# An antibody Fv against a DUF503 domain-containing protein

The starting design was an antibody Fv modelled across the helices and C-terminal tail of a DUF503 domain-containing protein. Every structure and outcome here comes from prediction, and no affinity was measured.

Target: MKKTFELTHPKIKIDRMVESVKHEVKKYLKRERNKTLPEGADYWDFDCKIGKSAQTADVIHVATISQQIDTLITEGVTSFYLEVLVKPAIRTFEEKE

Starting design: VH: QVQLVQSGAEVKKPGASVKVSCKASGYTSTSYFLNWVRQATGQGLEWMGWILIKIGLTGYAQKFQGRVTMTRNTSISTAYMELSSLRSEDTAVYYCARSAKGGNPGWLVYWGQGTTVTVSS VL: QSVLTQPPSVSAAPGQKVTISCSGSSSEDDVDYVSWYQQLPGTAPKLLIYDANFRPSGIPDRFSGSKSGTSATLGITGLQTGDEADYYCGTIGDLFDYYLVFGGGTKLTVL

Modelled complex:
């Protein structure tokens, strides 16, 4: 997913638009996570970016997407860019820098 | 090795606030989630919230929203949990716990030793 | 609202096998990222299992995890008296809207 979300609508309040966007993202993550894994992968992981535009988007953790959207709304944005790219991954538990 | 060392026991009266600290060592990155979890005597684990250390972003459990504040000072590798308007049911051991670097924030691999907070009149 | 239900207690003899269940209230999100914790008396919890069935380094393979639908299971074989502890499951509520939920805990007695 590489998408600019518009939060303004002639008939829908911003809170309802935000809820709809979050629901769309949740559905995307669930669908992608449940796809058949390639050989050698343990799970599907996600590389995420969020910002006012694709050019200014910052890397974020997938678990923070909801709070990051809320932060942008509090800053008064009416649209934002979200990038959520799926990648195959291997479980690791090593503390590394 | 990663270590989390918490501040000492606290005794508080109802209506007061408590601020528990959690000092981290054994790593060089700030890219991790730190969770706070409490446990009353003879009770289960209760998640309070998380802070993403690098940027200070927080997520609080609904039960504690409005009473809890999680902060950090990255220059001294220390996180804080402050709980206000204390009641007797807030008497518990308070733990800080973290995930692995870059991992899922819900997989709490490192735990502090716990801080006992007693709220009594 | 996510709720994780565990039996309050289980018991078995040394050398035997026990299972501890963790049941969610919703089919979609409940146990996909489940973790299991052992808490020995007077100590902080210790992570035994993450992501339903993976063991951290240093956890013996007699501890295992599985999931099916909205339920997860911790299995312990070759029970030892030192396994007598409280066991908690935990999960996240949503992959992108993180919050953590613990089960109520299960006291394991080794008879």
């Amino acid at each position: 997913m590489k998408k600019t979300f518009e939060l303004t609508h002639p008939k829908i309040k911003i809170d309802r638009m935000v809820e709809s966007v979050k629901h769309e993202v949740k559905k995307y993550l669930k669908r992608e996570r449940n796809k058949t894994l390639p050989e050698g992968a343990d799970y599907w992981d996600f590389d995420c970016k969020i910002g006012k535009s694709a050019q200014t988007a910052d890397v974020i953790h997938v678990a923070t997407i909801s709070q990051q959207i809320d932060t942008l709304i509090t800053e008064g944005v009416t649209s934002f860019y979200l990038e959520v790219l799926v990648k195959p991954a291997i479980r690791t538990f090593e503390e590394k820098e | 090795q990663v270590q989390l060392v918490q501040s000492g026991a606290e005794v508080k009266k109802p209506g007061a606030s408590v601020k528990v600290s959690c000092k981290a060592s054994g790593y060089t990155s700030t890219s991790y989630f730190l969770n706070w979890v409490r446990q009353a005597t003879g009770q289960g684990l209760e998640w309070m919230g998380w802070i993403l250390i690098k940027i200070g972003l927080t997520g609080y459990a609904q039960k504690f929203q409005g009473r809890v504040t999680m902060t950090r000072n990255t220059s001294i590798s220390t996180a804080y949990m402050e709980l206000s308007s204390l009641r007797s049911e807030d008497t518990a051991v308070y733990y800080c716990a973290r995930s692995a670097k870059g991992g899922n924030p819900g997989w709490l691999v490192y735990w502090g030793q716990g801080t006992t907070v007693t709220v009594s009149s | 609202q996510s709720v994780l239900t565990q039996p309050p207690s289980v018991s078995a003899a040394p050398g035997q096998k026990v299972t501890i269940s963790c049941s969610g209230s919703s089919s979609e999100d409940d146990v996909d990222y489940v973790s299991w914790y052992q808490q020995l008396p007077g100590t902080a919890p210790k992570l035994l299992i993450y992501d339903a069935n993976f063991r951290p380094s240093g956890i013996p393979d007699r501890f295992s995890g599985s999931k099916s639908g909205t339920s997860a299971t911790l299995g312990i074989t070759g029970l030892q008296t030192g396994d007598e502890a409280d066991y908690y499951c935990g999960t996240i509520g949503d992959l992108f809207d993180y919050y953590l939920v613990f089960g109520g805990g299960t006291k394991l007695t080794v008879l």

Binder residues carry H: for the heavy chain or L: for the light chain, and target residues have no prefix. Numbering is sequential along each chain.

CDR-L3 lay against the helices, with L:L95 and L:F96 covering a patch around L29, V62 and I65. Nearby, H:F33, H:W50 and H:L57 spanned H61, T64 and Q67. In the tail, F93 was surrounded by CDR-H3 and light-chain residues, including H:A100, H:W107, H:V109 and L:Y50. The acidic L:D32, L:D51 and L:D94 formed salt bridges with R33, R91 and K26, respectively.

## The base of CDR-H3 and the acidic tail

Round 1 introduced H:R98K/L:D97T, and computed binding went up. H:R98 had made no lasting contact, whereas the lysine formed a salt bridge with E95, which also gained a hydrogen bond from the H:K101 backbone. L:D97 had rested against S66, while the threonine only grazed A63 and S66. Capturing E95 is a plausible explanation, although neither substitution was tested alone. Both entered the running best.

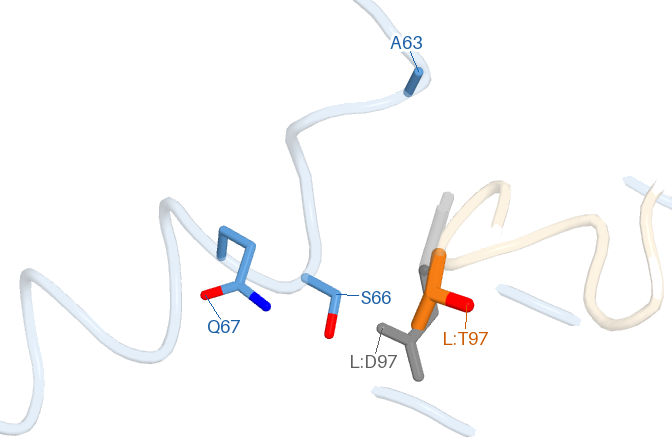
L:D97T beside target A63, S66 and Q67, with the old side chain in gray, the new one in orange and target residues in blue. Each close-up shows one of several predicted models, with close polar atoms joined by dashes; only those that persist from model to model count as bonds in the text.

Round 2 tried H:K98H/L:S27D, and the predicted effect was strongly negative. Histidine, shorter than lysine and mostly uncharged, gave up the E95 salt bridge, and H:Y110 lost its contact with E95 too. The light-chain aspartate turned a marginal contact with K30 into a salt bridge, which apparently could not make up for the looser tail. The pair was discarded.

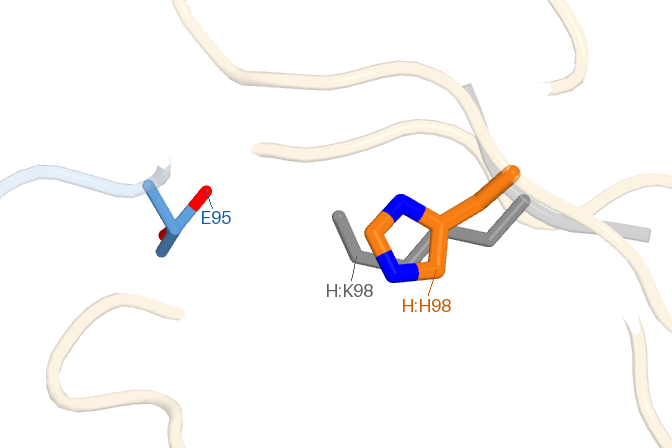
H:K98H with target E95.

In round 3, H:K98R/H:A100N/L:L95E left computed binding about level. Arginine paired with E97 in place of E95. Asparagine kept alanine's contact with F93 and added a hydrogen bond to the E94 backbone, while L:E95 added a salt bridge with R33. These gains may have been offset as H:Y27, H:K101 and H:Y110 released target E95. The running best was unchanged.

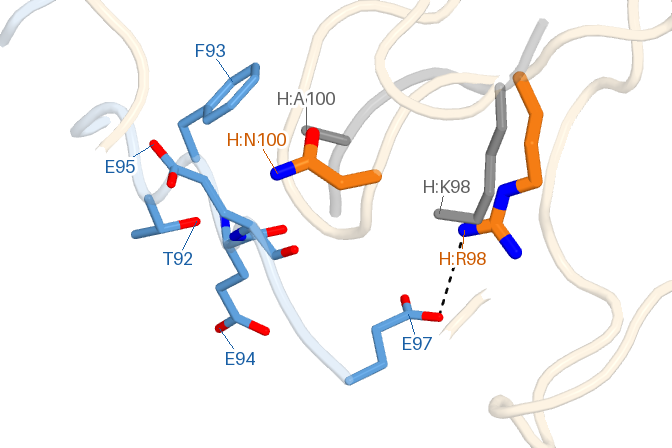
H:A100N/H:K98R with target T92, F93, E94, E95 and E97.

Round 4, H:N104P/H:V109L/L:G93A, was predicted to strengthen binding. Valine had touched only F93, and the longer leucine reached E95 as well. H:K101 now made a backbone-to-backbone hydrogen bond with E94, and H:Y110 bonded to the E95 backbone. The H:K98 salt bridge disappeared, so it was evidently dispensable in this arrangement. The other two positions had no persistent target contact before or after, though proline and alanine may have stiffened their loops. All three substitutions were carried forward.

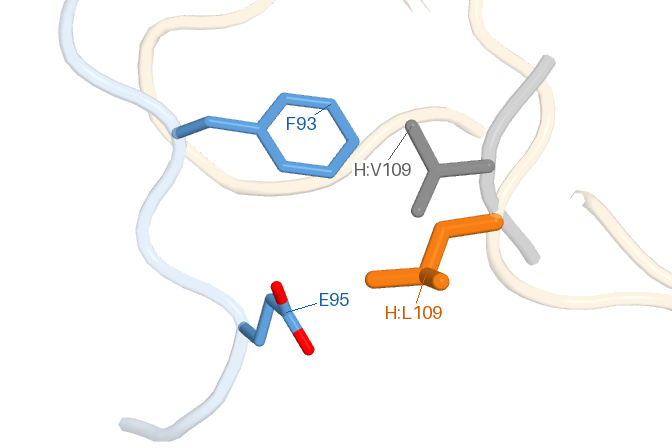
H:V109L with target F93 and E95.

## Aromatic residues around H61 and F93

With H:F33Y/H:A100V in round 5, computed binding went down sharply. H:F33 had lain against H61, A63 and T64, but tyrosine only skimmed the first two. Valine still met F93, yet the Fv moved, H:W107 and L:L47 left F93, and the H:K101 backbone bond to E94 broke. The extra hydroxyl or the branched valine may have crowded a close fit. Neither was kept.

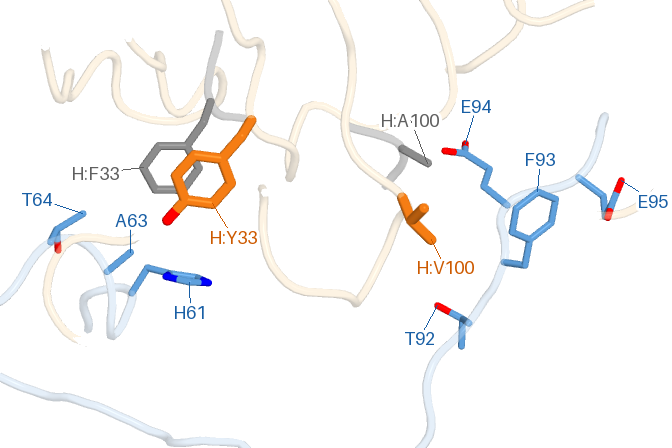
H:F33Y/H:A100V with target H61, A63, T64 and the tail from T92 to E95.

Round 6 combined H:Y27N/L:Y50W/L:P56I, with an essentially neutral predicted effect. Tryptophan took over tyrosine's contact with F93, and isoleucine reached the same ring, where proline had only brushed E95. Meanwhile, the smaller asparagine lost most of H:Y27's contact with E97, and H:W107 left R91. More hydrophobic bulk around F93 brought no net gain in this combination, and the running best stood.

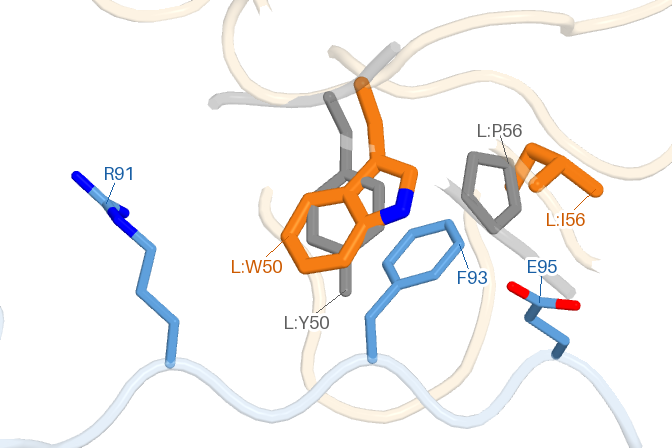
L:Y50W/L:P56I with target R91, F93 and E95.

## The helix from V62 to Q67

Round 7 tested L:Y98T/L:Y99H, which was predicted to weaken binding. L:Y98 had linked two helices, hydrogen bonding to R33 while covering V62 and A63. Threonine retained only A63, probably because it lacks the ring's reach and surface. Histidine lost the faint contact L:Y99 had made with Q67, and hydrogen bonds to E94 and E95 vanished elsewhere. The pair was dropped.

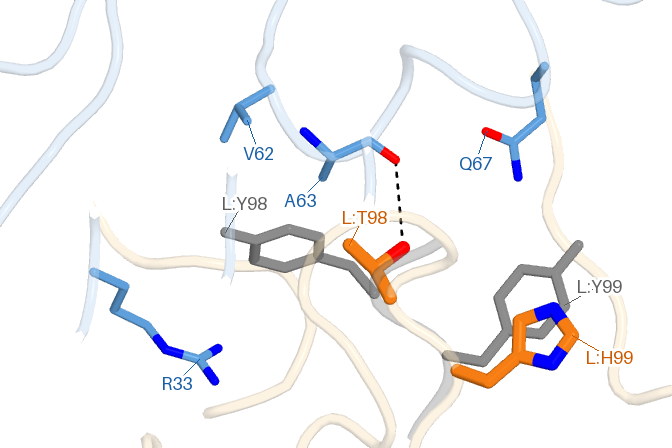
L:Y98T/L:Y99H with target R33, V62, A63 and Q67.

For H:F33A/L:T97L in round 8, the predicted effect was large and negative. The Fv could not be placed reliably on the target, so there were no new contacts to interpret. Alanine removed the ring that had covered H61, A63 and T64, a likely cost. Leucine also added bulk where threonine had lightly touched A63, S66 and Q67, and may have contributed. Neither was retained.

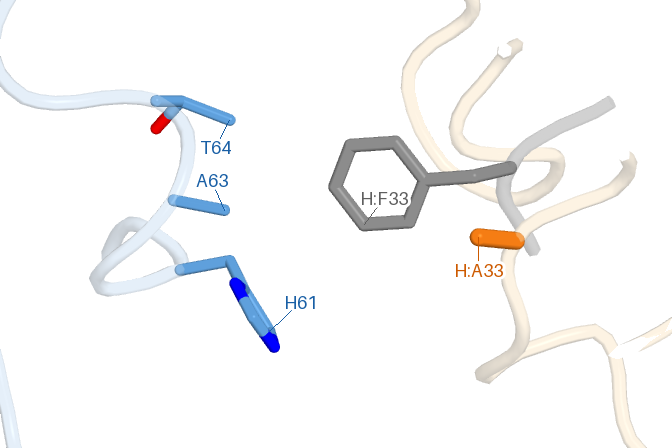
H:F33A with target H61, A63 and T64.

Round 9 made H:L52I/L:Y99R, and computed binding fell steeply. Both positions had been peripheral. Isoleucine grazed H61 as well as the T64 that leucine had brushed, and arginine lost tyrosine's slight contact with Q67. Those changes explain little by themselves. The cost may have been indirect, since H:F33 left T64 and both H:W50 and H:L57 left Q67, although H:T58 gained a backbone hydrogen bond there. The variant was set aside.

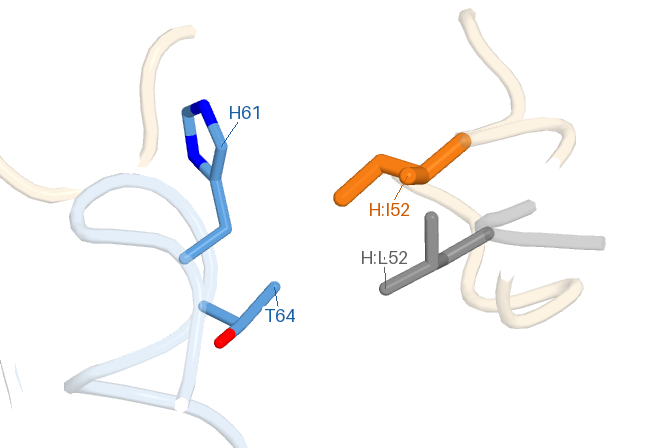
H:L52I with target H61 and T64.

## The tail from R91 to E95

Round 10, H:G102I/H:Y110F/L:Y50D, was predicted to weaken binding greatly. Aspartate traded L:Y50's aromatic contact with F93 for a salt bridge with R91. Phenylalanine, lacking a hydroxyl, lost H:Y110's hydrogen bond to the E95 backbone, and isoleucine grazed Y43 where glycine had grazed T92. The Fv also changed position. The new charge pair seemingly could not repay the combined disruption, and the running best remained.

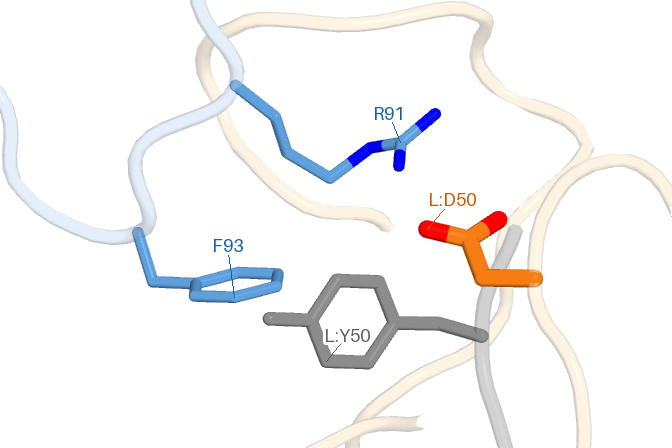
L:Y50D with target R91 and F93.

After H:L109M/L:F54V in round 11, computed binding went down. Methionine held F93 but lost leucine's contact with E95, and the hydrogen bonds from H:K101 and H:Y110 to the tail backbone went too. Branched leucine may have supported that arrangement better than flexible methionine. Neither residue at L:54 consistently touched the target, though an indirect effect was possible. Both substitutions were left behind.

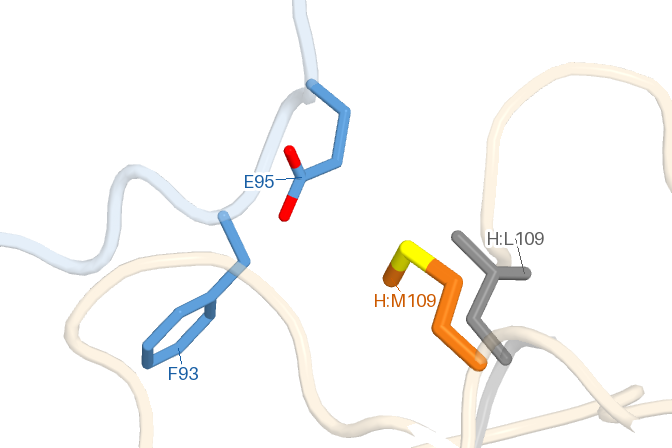
H:L109M with target F93 and E95.

Round 12 paired H:K101G/L:Y98F, and the predicted effect was heavily negative. Glycine exchanged lysine's contact and backbone bond with E94 for backbone hydrogen bonds to T92 and E95. Phenylalanine still covered V62 and A63 but could not hydrogen bond to R33, which bonded to L:Y33 instead. A more flexible CDR-H3, the missing hydroxyl or both could have been responsible. The pair was not kept.

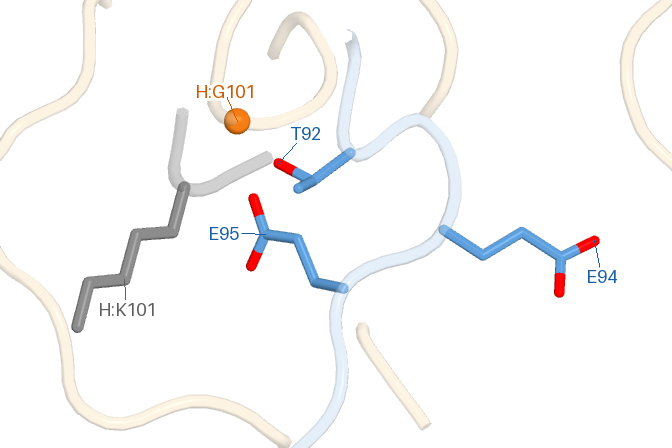
H:K101G with target T92, E94 and E95.

## The CDR3 loops, Y43 and the helical face

In round 13, H:G103S/L:F96S had a positive predicted effect. L:F96 had spread across K22, V25, K26, I65 and S66. The much smaller serine touched I65 and made a backbone-to-backbone hydrogen bond with S66, a bond also seen in the starting design. At H:103, faint contacts moved from T92 and F93 to Y43 and R91.

The Fv settled into a different position, bringing H:P104 against Y43, L:Y33 against R33 and the H:T58 backbone into a hydrogen bond with Q67. In exchange, H:F33 left T64 and H:W50 left Q67. Removing the bulky ring may have allowed a better overall fit, but its share cannot be separated from that of H:G103S. This variant became the running best.

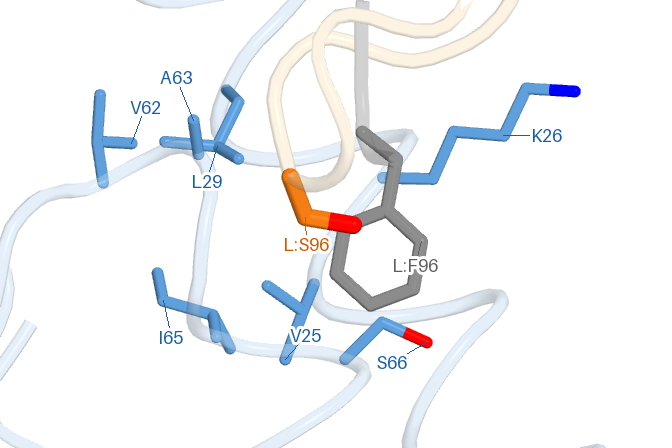
L:F96S with target V25, K26, L29, V62, A63, I65 and S66.

Round 14 introduced H:G102P/H:P104H, and computed binding dropped a long way. The H:G102 backbone had hydrogen bonded to Y43, whereas proline merely brushed E95. Histidine kept the Y43 contact at H:104. Proline has no backbone NH and cannot adopt many of glycine's conformations, so moving it within the loop may have distorted the turn facing Y43. The running best stayed in place.

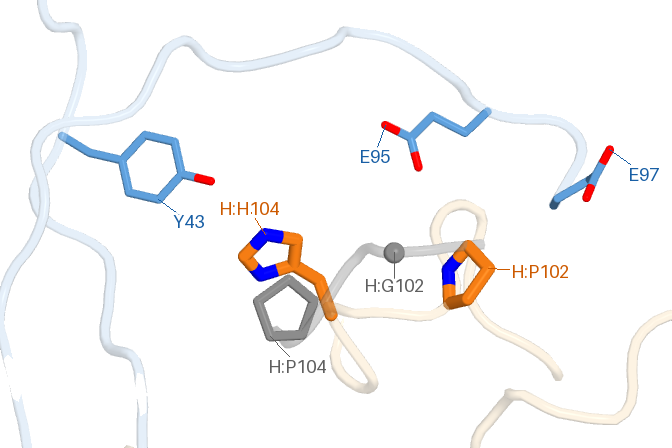
H:G102P/H:P104H with target Y43, E95 and E97, the old binder superimposed on the new pose.

H:W107Q/L:S57R/L:D94Q, in round 15, was predicted to weaken binding severely. Tryptophan had lain against R91, a favorable pairing of a broad ring with arginine, and its replacement found no stable partner. L:Q94 still touched K26 but lacked aspartate's complementary charge, while L:R57 only just reached E95. Contacts from H:P104 to Y43 and L:S96 to I65 also went, suggesting that both CDR3 loops had loosened. None of the three was adopted.

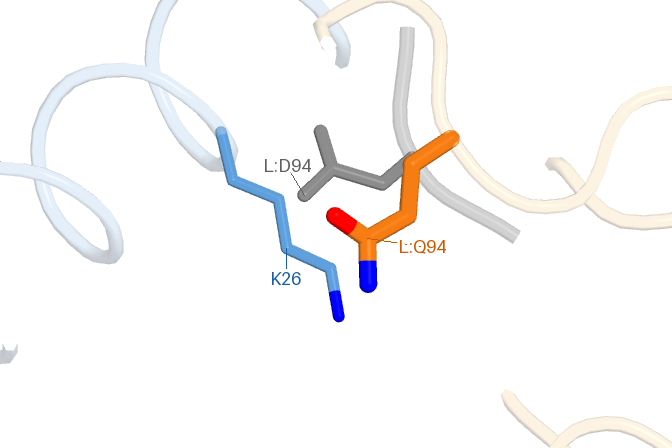
L:D94Q with target K26.

Round 16 tried H:L109F/L:D94L/L:Y99R, with a strongly negative predicted effect. Phenylalanine engaged F93, which H:L109 by then only grazed. However, leucine at L:94 abandoned K26 for a slight contact with A63, and arginine at L:99 again found no partner. The Fv moved, separating H:P104 from Y43 and L:L95 from R33. These losses probably outweighed the fuller contact with F93, and the variant was rejected.

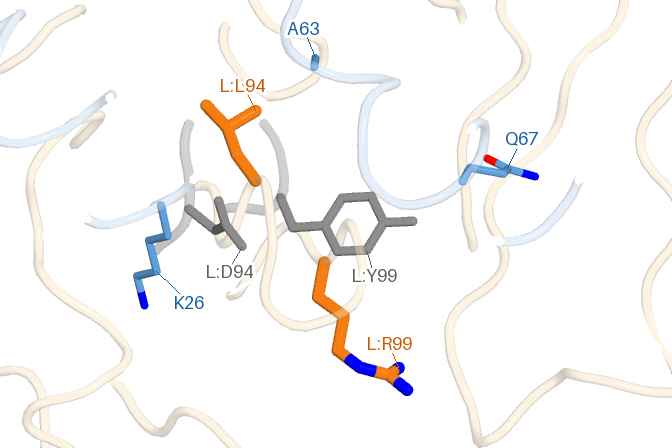
L:D94L/L:Y99R with target K26, A63 and Q67.

With H:G102L/H:L109I/L:Y98W in round 17, computed binding held roughly steady. Tryptophan covered H61, V62 and A63 as tyrosine had, and isoleucine made fuller contact with F93. Leucine at H:102 replaced the Y43 hydrogen bond with a contact to H61, suggesting that this bond could be given up when other contacts compensated. The substitutions were not carried forward.

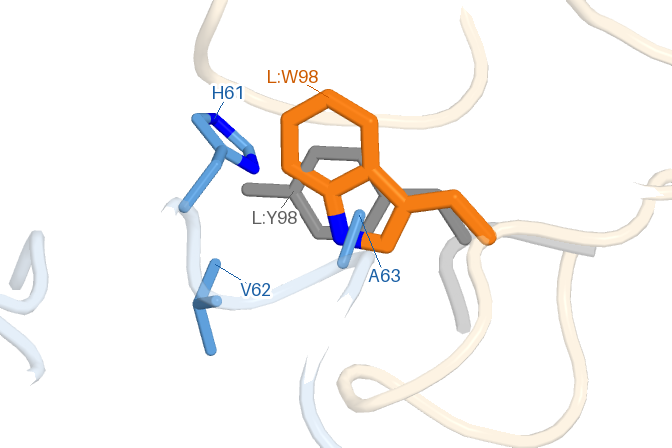
L:Y98W with target H61, V62 and A63.

## The whole interface

The overall best was the round 13 design, carrying H:R98K/H:G103S/H:N104P/H:V109L and L:G93A/L:F96S/L:D97T. Its computed binding was far above that of the start, and its interface was predicted with confidence.

Final design: VH: QVQLVQSGAEVKKPGASVKVSCKASGYTSTSYFLNWVRQATGQGLEWMGWILIKIGLTGYAQKFQGRVTMTRNTSISTAYMELSSLRSEDTAVYYCAKSAKGSPPGWLLYWGQGTTVTVSS VL: QSVLTQPPSVSAAPGQKVTISCSGSSSEDDVDYVSWYQQLPGTAPKLLIYDANFRPSGIPDRFSGSKSGTSATLGITGLQTGDEADYYCGTIADLSTYYLVFGGGTKLTVL

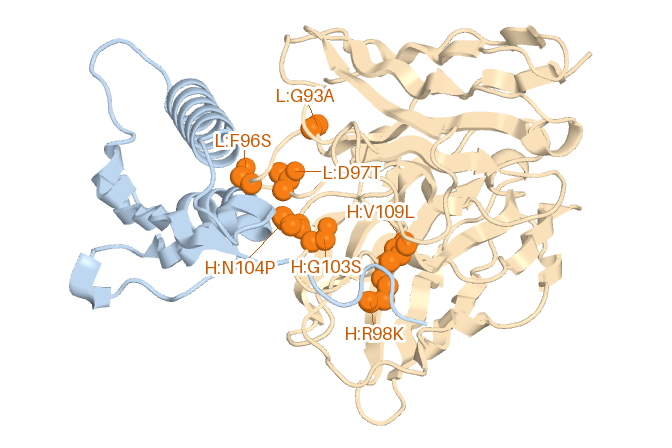
The final complex, with the target in pale blue, the binder in pale orange and side chains that differ from the start as orange spheres.

On the helical face, the predictions favored phenylalanine at H:33 against H61 and A63, and tyrosine at L:98 across H61, V62 and A63. Tryptophan was tolerated at L:98, whereas variants carrying threonine or phenylalanine lost ground. The preferred CDR-L3 also had an acidic L:D94 beside K26, a hydrophobic L:L95 against L29 and R33, and a small L:S96 with its backbone bonded to S66.

Toward Y43 and the tail, they favored a CDR-H3 turn containing H:G102 and H:P104, a large aromatic H:W107 against R91, and a small H:A100 against F93, with leucine or isoleucine nearby at H:109.

The computed losses argue against changing the H:F33 ring, removing H:W107 or the charge of L:D94, and introducing glycine at H:101, proline at H:102 or arginine at L:99. New salt bridges did not reliably help when existing contacts were lost alongside them. Since every round combined substitutions, each of these single-position preferences remains an inference.